The binder covers a patch of a DUF2147 domain-containing protein where strands and their adjoining loops display several leucines, a valine and a tyrosine, along with an arginine, an asparagine and a lysine. Every structure and outcome described here is computed, and none is measured.

The target: MRVASATLVAVGILSSGGAWASPEKMTGTWSRGDGLAAVRINKCGAAICAVNTWVKDPSNGEKVGDRLVMNVSPKEDGKLSGTAFDPQRNLTYRIDISVADQSMKTRGCVLGGLLCKSVGWTKQ

The starting binder, a nanobody: QLQLVESGGGLVQAGGSMRLSCAASGSISGRIMGWHRQAPGKQRELVAAINGGRAGYDDSVKGRFTISRDNTKNTVYLQMNSLKVEDTAVYYCARLSAARFDVLYWGQGTQVTVSS

The predicted pose of the binder on its target:
Amino acid sequence: MRVASATLVAVGILSSGGAWASPEKMTGTWSRGDGLAAVRINKCGAAICAVNTWVKDPSNGEKVGDRLVMNVSPKEDGKLSGTAFDPQRNLTYRIDISVADQSMKTRGCVLGGLLCKSVGWTKQ
Amino acid sequence: QLQLVESGGGLVQAGGSMRLSCAASGSISGRIMGWHRQAPGKQRELVAAINGGRAGYDDSVKGRFTISRDNTKNTVYLQMNSLKVEDTAVYYCARLSAARFDVLYWGQGTQVTVSS
């Protein structure tokens, strides 16, 4: 009696299909989760720029027109990572971004992670 | 109003060492203190900070620079070893905001020149 050779046991591998984040998903207008600012995000040359479109209290040093210049690329964990330059403060962050259709989370760190700040965003 | 006054800068050959001091006019206990530098033709950049008992460094200086503080003397130090020509800059002491890491107070600066 012939025995059929080993079936390639497939793999119940559910590859969560490598949903790698796309920088294009960042485009649009976003409200900051603290309710104090909104930004417009667009491509700016090879970078991605966020520009404040609204600030609740400009007396605290943040102003409409302030910008952040980001150079980010997709990573294996499905996030965008790279640098974010704040020319108003001349401060460069390492930044990690999780972006979905209507929400975004950003984490910026300086000095090898000594100082970090995480922010949630909602698409307008 | 807090005043910050740097000292200890000067000329040093590449490979050499130098220690900067920053005297504060008031208490620095519990505050985030940092050092920035501004090379010729460039903007100031944050190179080191100390927050409580923890220090952090920009990659360009890690392993060569050490920030420390003496709260009883209201003084911050930057020990710089293995200096390179690209470390040439005006060095500024700063107090940073805890909330957004903005600079709340700047020192006047001290020049460090590293010759080859």

Numbering is sequential along each chain and follows no antibody scheme. Each candidate is made by editing the reference, the best binder so far.

What happens with L96D + F101L? Both positions are in the binder's CDR3 loop, where Leu96 grazes target Leu115 and Phe101 rests against target Leu115 and Cys116.

Prediction: Binding is expected to stay about the same, and the reference stands. The binder adopts a different pose, with Asp96 making a backbone hydrogen bond to target Arg89 and Leu101 meeting target Thr106 and Val119. The tie therefore says little about how these side chains suit the original site.

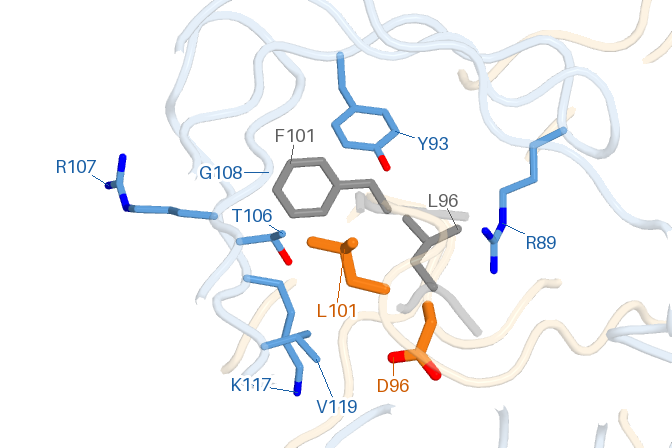
L96D + F101L is shown with the old binder laid onto the new pose, old side chains gray, new ones orange and target residues, including Arg89, Thr106 and Val119, blue. Each close-up shows one of several predicted models, with close polar atoms joined by dashes; the text follows the consensus of the predictions, so the two can differ.

How does R100K + F101M fare? In CDR3, Arg100 hydrogen-bonds to the backbone of target Asn60, while Phe101 lies on target Leu115 and Cys116.

Prediction: This candidate is predicted to bind more weakly, and it has no reliable placement. Charge and hydrophobicity are preserved, so shape or hydrogen-bonding geometry may matter at one or both positions.

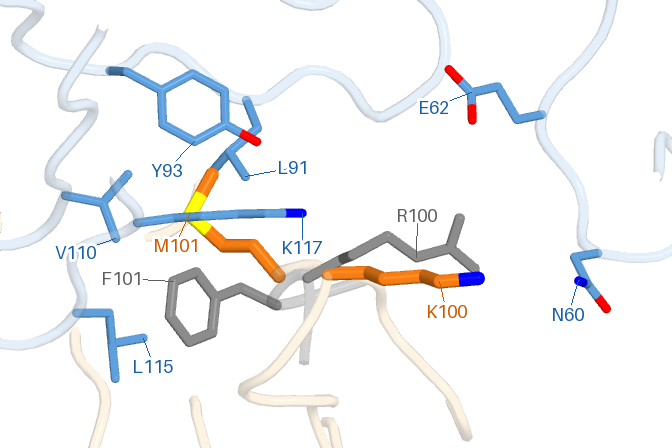
R100K + F101M is overlaid on the earlier pose near target Asn60, Glu62 and Leu115.

What about A49V + F101Y? Ala49 in CDR2 brushes target Leu111 and Leu114, and the binder's Phe101 ring contacts target Leu115 and Cys116.

Prediction: Weaker binding is expected. The pose is uncertain, but valine could crowd the leucines, or tyrosine's hydroxyl could be costly to bury among nonpolar groups.

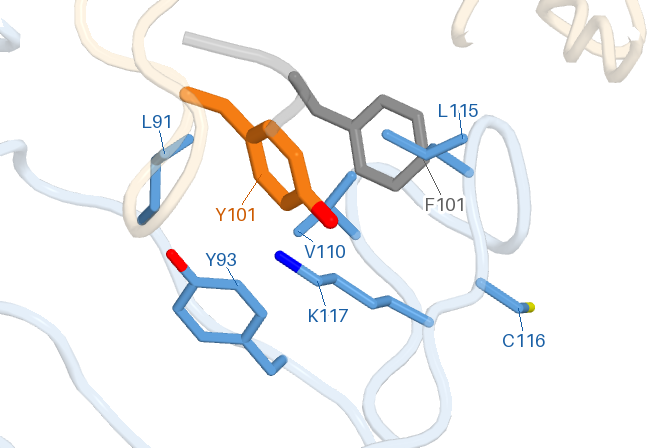
F101Y appears with target Leu91, Tyr93, Val110 and Leu115.

What follows from A49K + D102F? Binder Ala49 sits lightly against target Leu111 and Leu114, and Asp102 in CDR3 forms a salt bridge with target Arg89.

Prediction: The pair is predicted to bind far more weakly, with no dependable pose. One edit puts a charge beside leucines and the other removes an arginine's acidic partner, so either could be responsible.

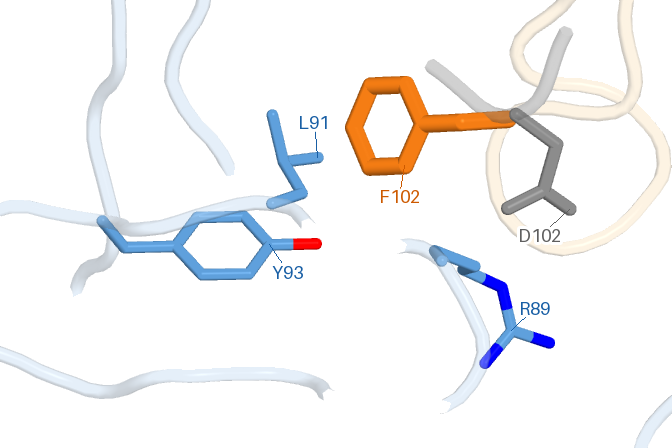
D102F is overlaid on the earlier pose beside target Arg89, Leu91 and Tyr93.

And A49D + Y57W, both in CDR2? Ala49 just reaches target Leu111 and Leu114, while Tyr57 skims target Leu111 and Gly112.

Prediction: Modelled binding is far weaker, and the contacts cannot be assigned with confidence. A carboxylate probably suits this oily surface poorly, though the larger ring may also interfere.

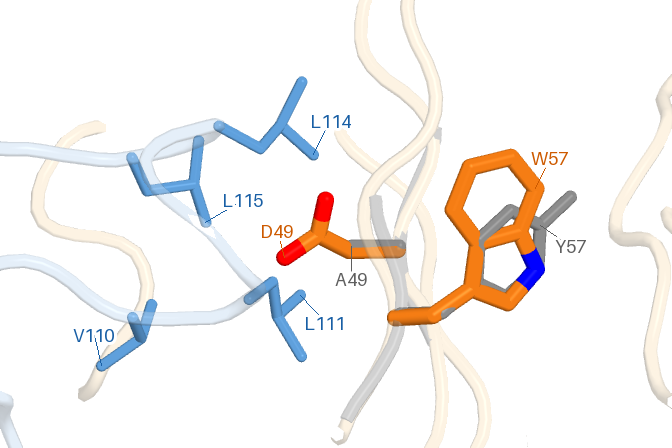
A49D + Y57W is overlaid on the earlier pose by target Leu111 and Leu114.

Where does A49V + F101V lead? Binder Ala49 borders target Leu111 and Leu114, and binder Phe101 leans on target Leu115 and Cys116.

Prediction: This candidate is predicted to bind far more weakly and finds no convincing pose. It fares worse than A49V + F101Y, which suggests that, alongside Val49, a ring serves position 101 better than a short branched side chain.

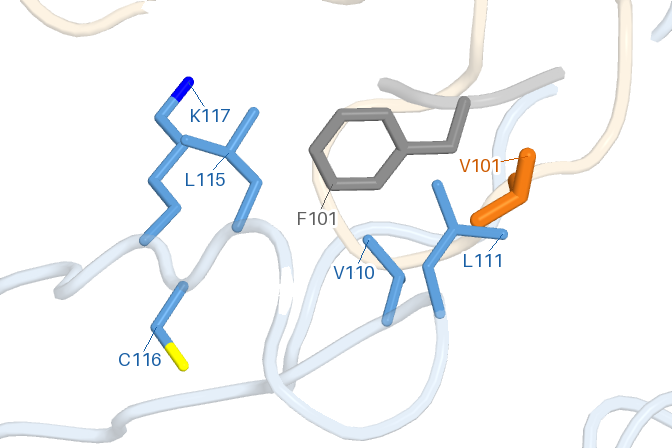
F101V is drawn with target Val110, Leu115 and Cys116.

What does R54F + G56M do? In CDR2, Arg54 has slight contact with target Leu114, and Gly56 with target Leu111 and Leu114.

Prediction: Binding is computed to be far weaker, with the binder's position unresolved. Extra hydrophobic bulk near leucines still has to fit, and replacing glycine may also strain the loop.

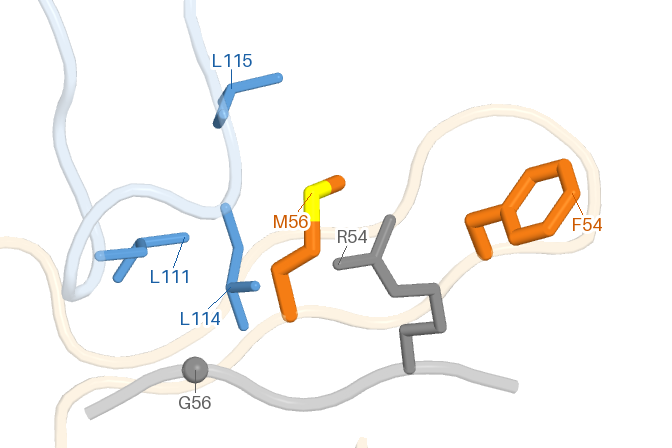
R54F + G56M appears beside target Leu111, Leu114 and Leu115.

How about I32W + A55I? Ile32 in CDR1 nestles against target Leu115, and Ala55 in CDR2 grazes target Leu114.

Prediction: The edited binder is predicted to bind far more weakly. No trustworthy pose emerges, but both edits add volume, so crowding at either leucine is plausible.

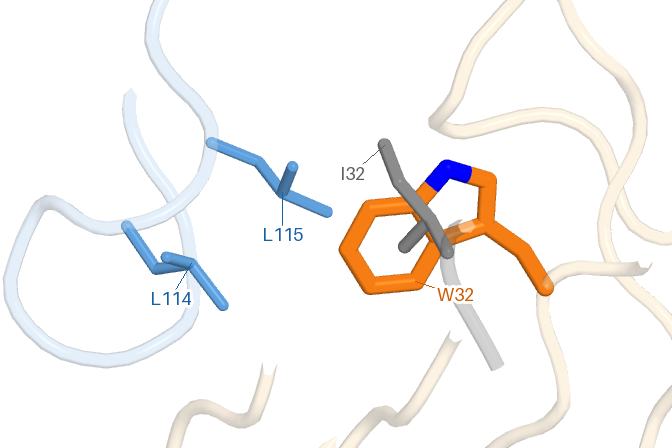
I32W is shown with target Leu114 and Leu115.

What comes of A99D alone? Ala99 in CDR3 makes only glancing contact with target Lys117.

Prediction: This candidate is predicted to bind more tightly and becomes the reference. Asp99 forms a salt bridge with target Lys117. The gain belongs to this single edit, and charge pairing is its likely source.

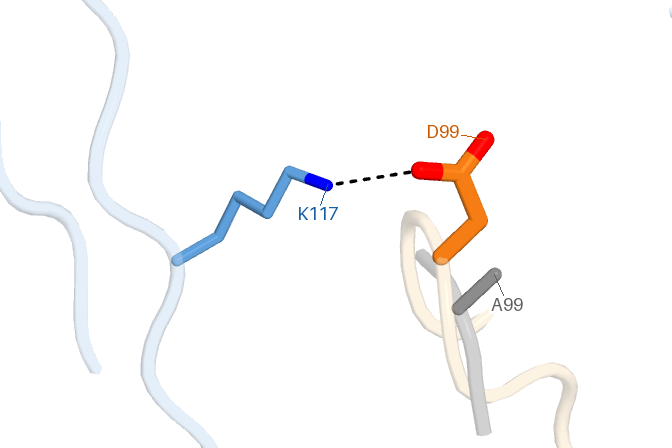
A99D is drawn beside target Lys117.

What if the edit is D102G? Binder Asp102 lies against target Arg89 and forms a salt bridge with it.

Prediction: Far weaker binding is expected, and the pose becomes uncertain. Glycine offers neither charge nor side-chain packing, so losing the bridge is a likely cause, although a looser CDR3 could contribute.

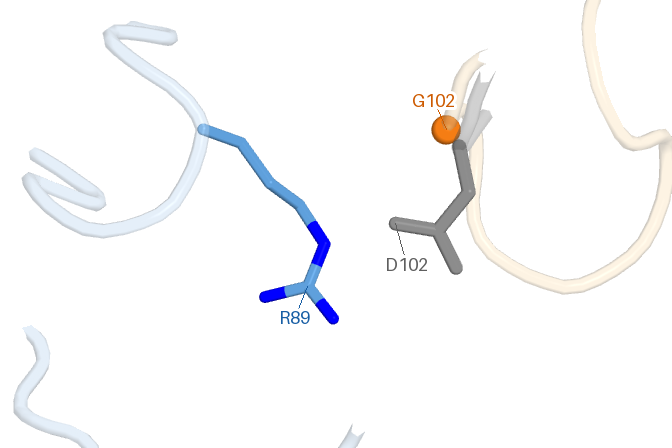
D102G is overlaid on the earlier pose next to target Arg89.

How does L96Y + F101R compare? In CDR3, Leu96 brushes target Leu115, and Phe101 presses on target Leu115 and Cys116.

Prediction: It is predicted to bind far more weakly and cannot be placed reliably. Arginine would bring positive charge to a nonpolar patch flanked by basic residues, though the bulk of Tyr96 may share the blame.

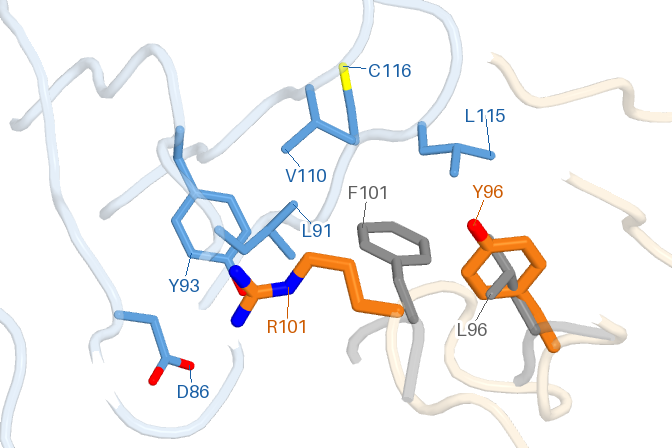
L96Y + F101R is overlaid on the earlier pose near target Leu91, Tyr93 and Leu115.

What is the effect of A49W + Y57L? Binder Ala49 lightly meets target Leu111, Leu114 and Leu115, and binder Tyr57 skirts target Leu111 and Gly112.

Prediction: Computed binding is far weaker, with no clear pose. Tryptophan may be too large for the space around position 49, but the loss of the Tyr57 ring is not tested separately.

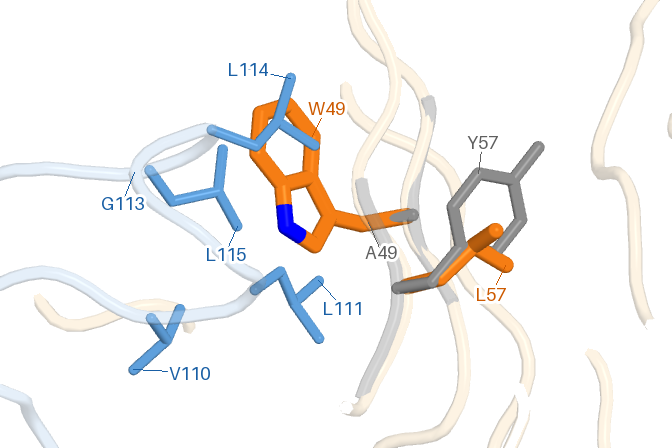
A49W + Y57L is overlaid on the earlier pose with target Leu111, Leu114 and Leu115.

What does I50V bring? Ile50 in CDR2 has marginal contact with target Leu114.

Prediction: Modelled binding is essentially unchanged, and the edit is not kept. Val50 touches that leucine just as lightly, so the missing methyl group seems to matter little.

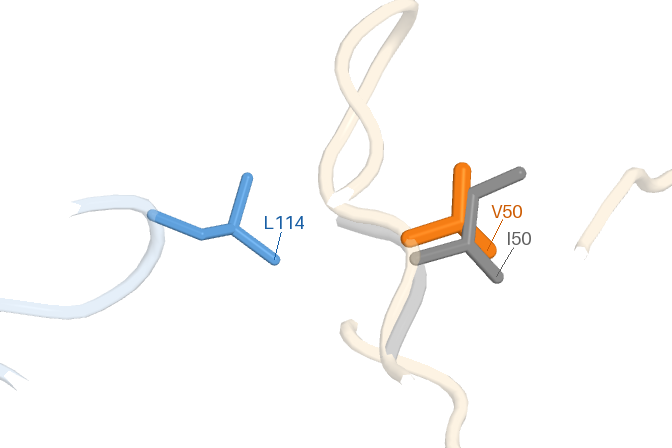
I50V appears with target Leu114.

What happens with A55G + R100G? Ala55 in CDR2 grazes target Leu114. In the current reference, Arg100 in CDR3 forms a salt bridge with target Glu62 but also sits near the like-charged target Arg89.

Prediction: The candidate is predicted to bind more tightly, and both edits carry forward. Gly55 still grazes target Leu114, and Gly100 just reaches target Leu115. Binder Phe101 gains a backbone hydrogen bond to target Arg89 and packing against target Val110 and Lys117, while binder Asn51 eases off target Leu114. Relief of repulsion and a freer backbone may let Phe101 settle in, outweighing the lost bridge, but neither edit can be credited alone.

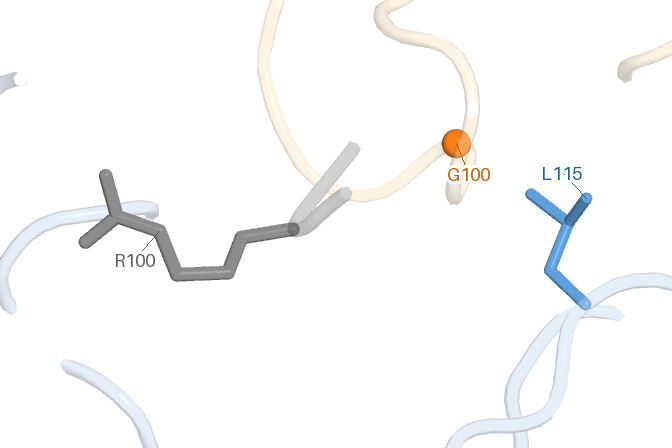
R100G is shown by target Leu115, with the old binder laid onto the new pose.

And R31K + N51K? Arg31 in CDR1 has no lasting contact with the target, and Asn51 in CDR2 now only brushes target Leu114.

Prediction: Tighter binding is expected, making this the reference. Lys31 also lacks a steady contact, but Lys51 lies against target Leu114, and binder Phe101 adds contact with target Leu91. Lysine's long hydrocarbon stem can pack on a leucine while its charge stays in water, which may explain the gain, though the two edits are not separated.

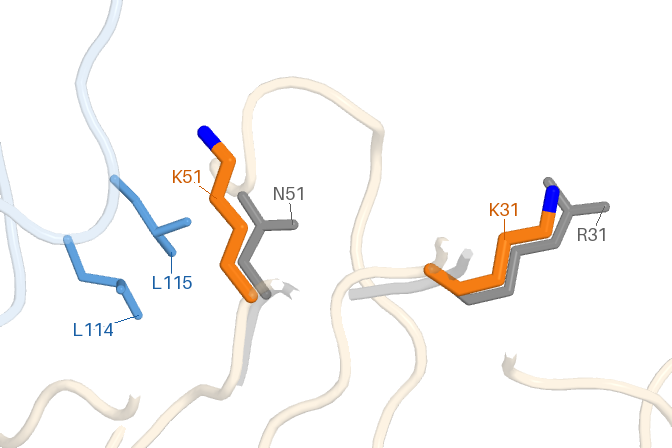
R31K + N51K is drawn with target Leu114 and Leu115.

How does D99W fare? Asp99 in CDR3 rests on target Lys117 and pairs with its charge.

Prediction: This candidate is predicted to bind more weakly, so Asp99 stays. Trp99 still lies against the lysine, but the salt bridge is gone, as is the backbone hydrogen bond between binder Phe101 and target Arg89. Packing alone apparently cannot replace the charge pair.

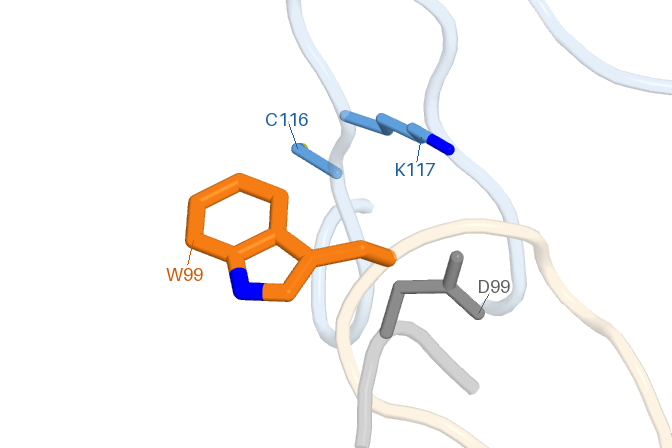
D99W appears beside target Cys116 and Lys117.

The best design overall carries R31K + N51K + A55G + A99D + R100G. It is predicted to bind far more tightly than the start, with a confidently modelled interface.

Its sequence: QLQLVESGGGLVQAGGSMRLSCAASGSISGKIMGWHRQAPGKQRELVAAIKGGRGGYDDSVKGRFTISRDNTKNTVYLQMNSLKVEDTAVYYCARLSADGFDVLYWGQGTQVTVSS

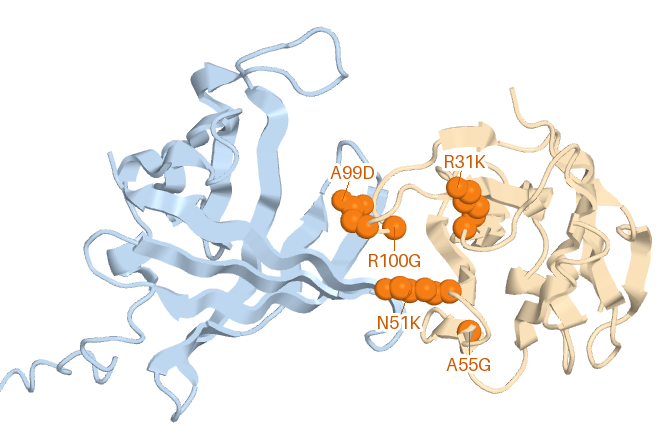
The whole final complex shows the target in pale blue, the binder in pale orange and the side chains that differ from the start as orange spheres.

What, then, does this target want from a binder? The predictions favor a hydrophobic center flanked by acids. Binder Phe101 supplies the center, contacting target Leu91, Tyr93, Val110, Leu115, Cys116 and Lys117 and making a backbone hydrogen bond to target Arg89. Binder Asp99 and Asp102 pair with target Lys117 and Arg89 respectively, and single edits support both aspartates.

Around them, the favored binder lays aliphatic groups on the target's leucines: Ile32 on Leu115, Leu46 on Leu111, and probably the stems of Lys51 and Arg54 on Leu114. Framework residues Gln43 and Arg44 meet target Asn90 through packing and a backbone hydrogen bond. Glycines at binder positions 55 and 100 are favored as a pair.

The predictions discourage removing either aspartate. With less certainty, because those edits come in pairs, they also discourage replacing Phe101, putting anything larger or charged in place of Ala49, and adding bulk at binder positions 32, 55 and 56.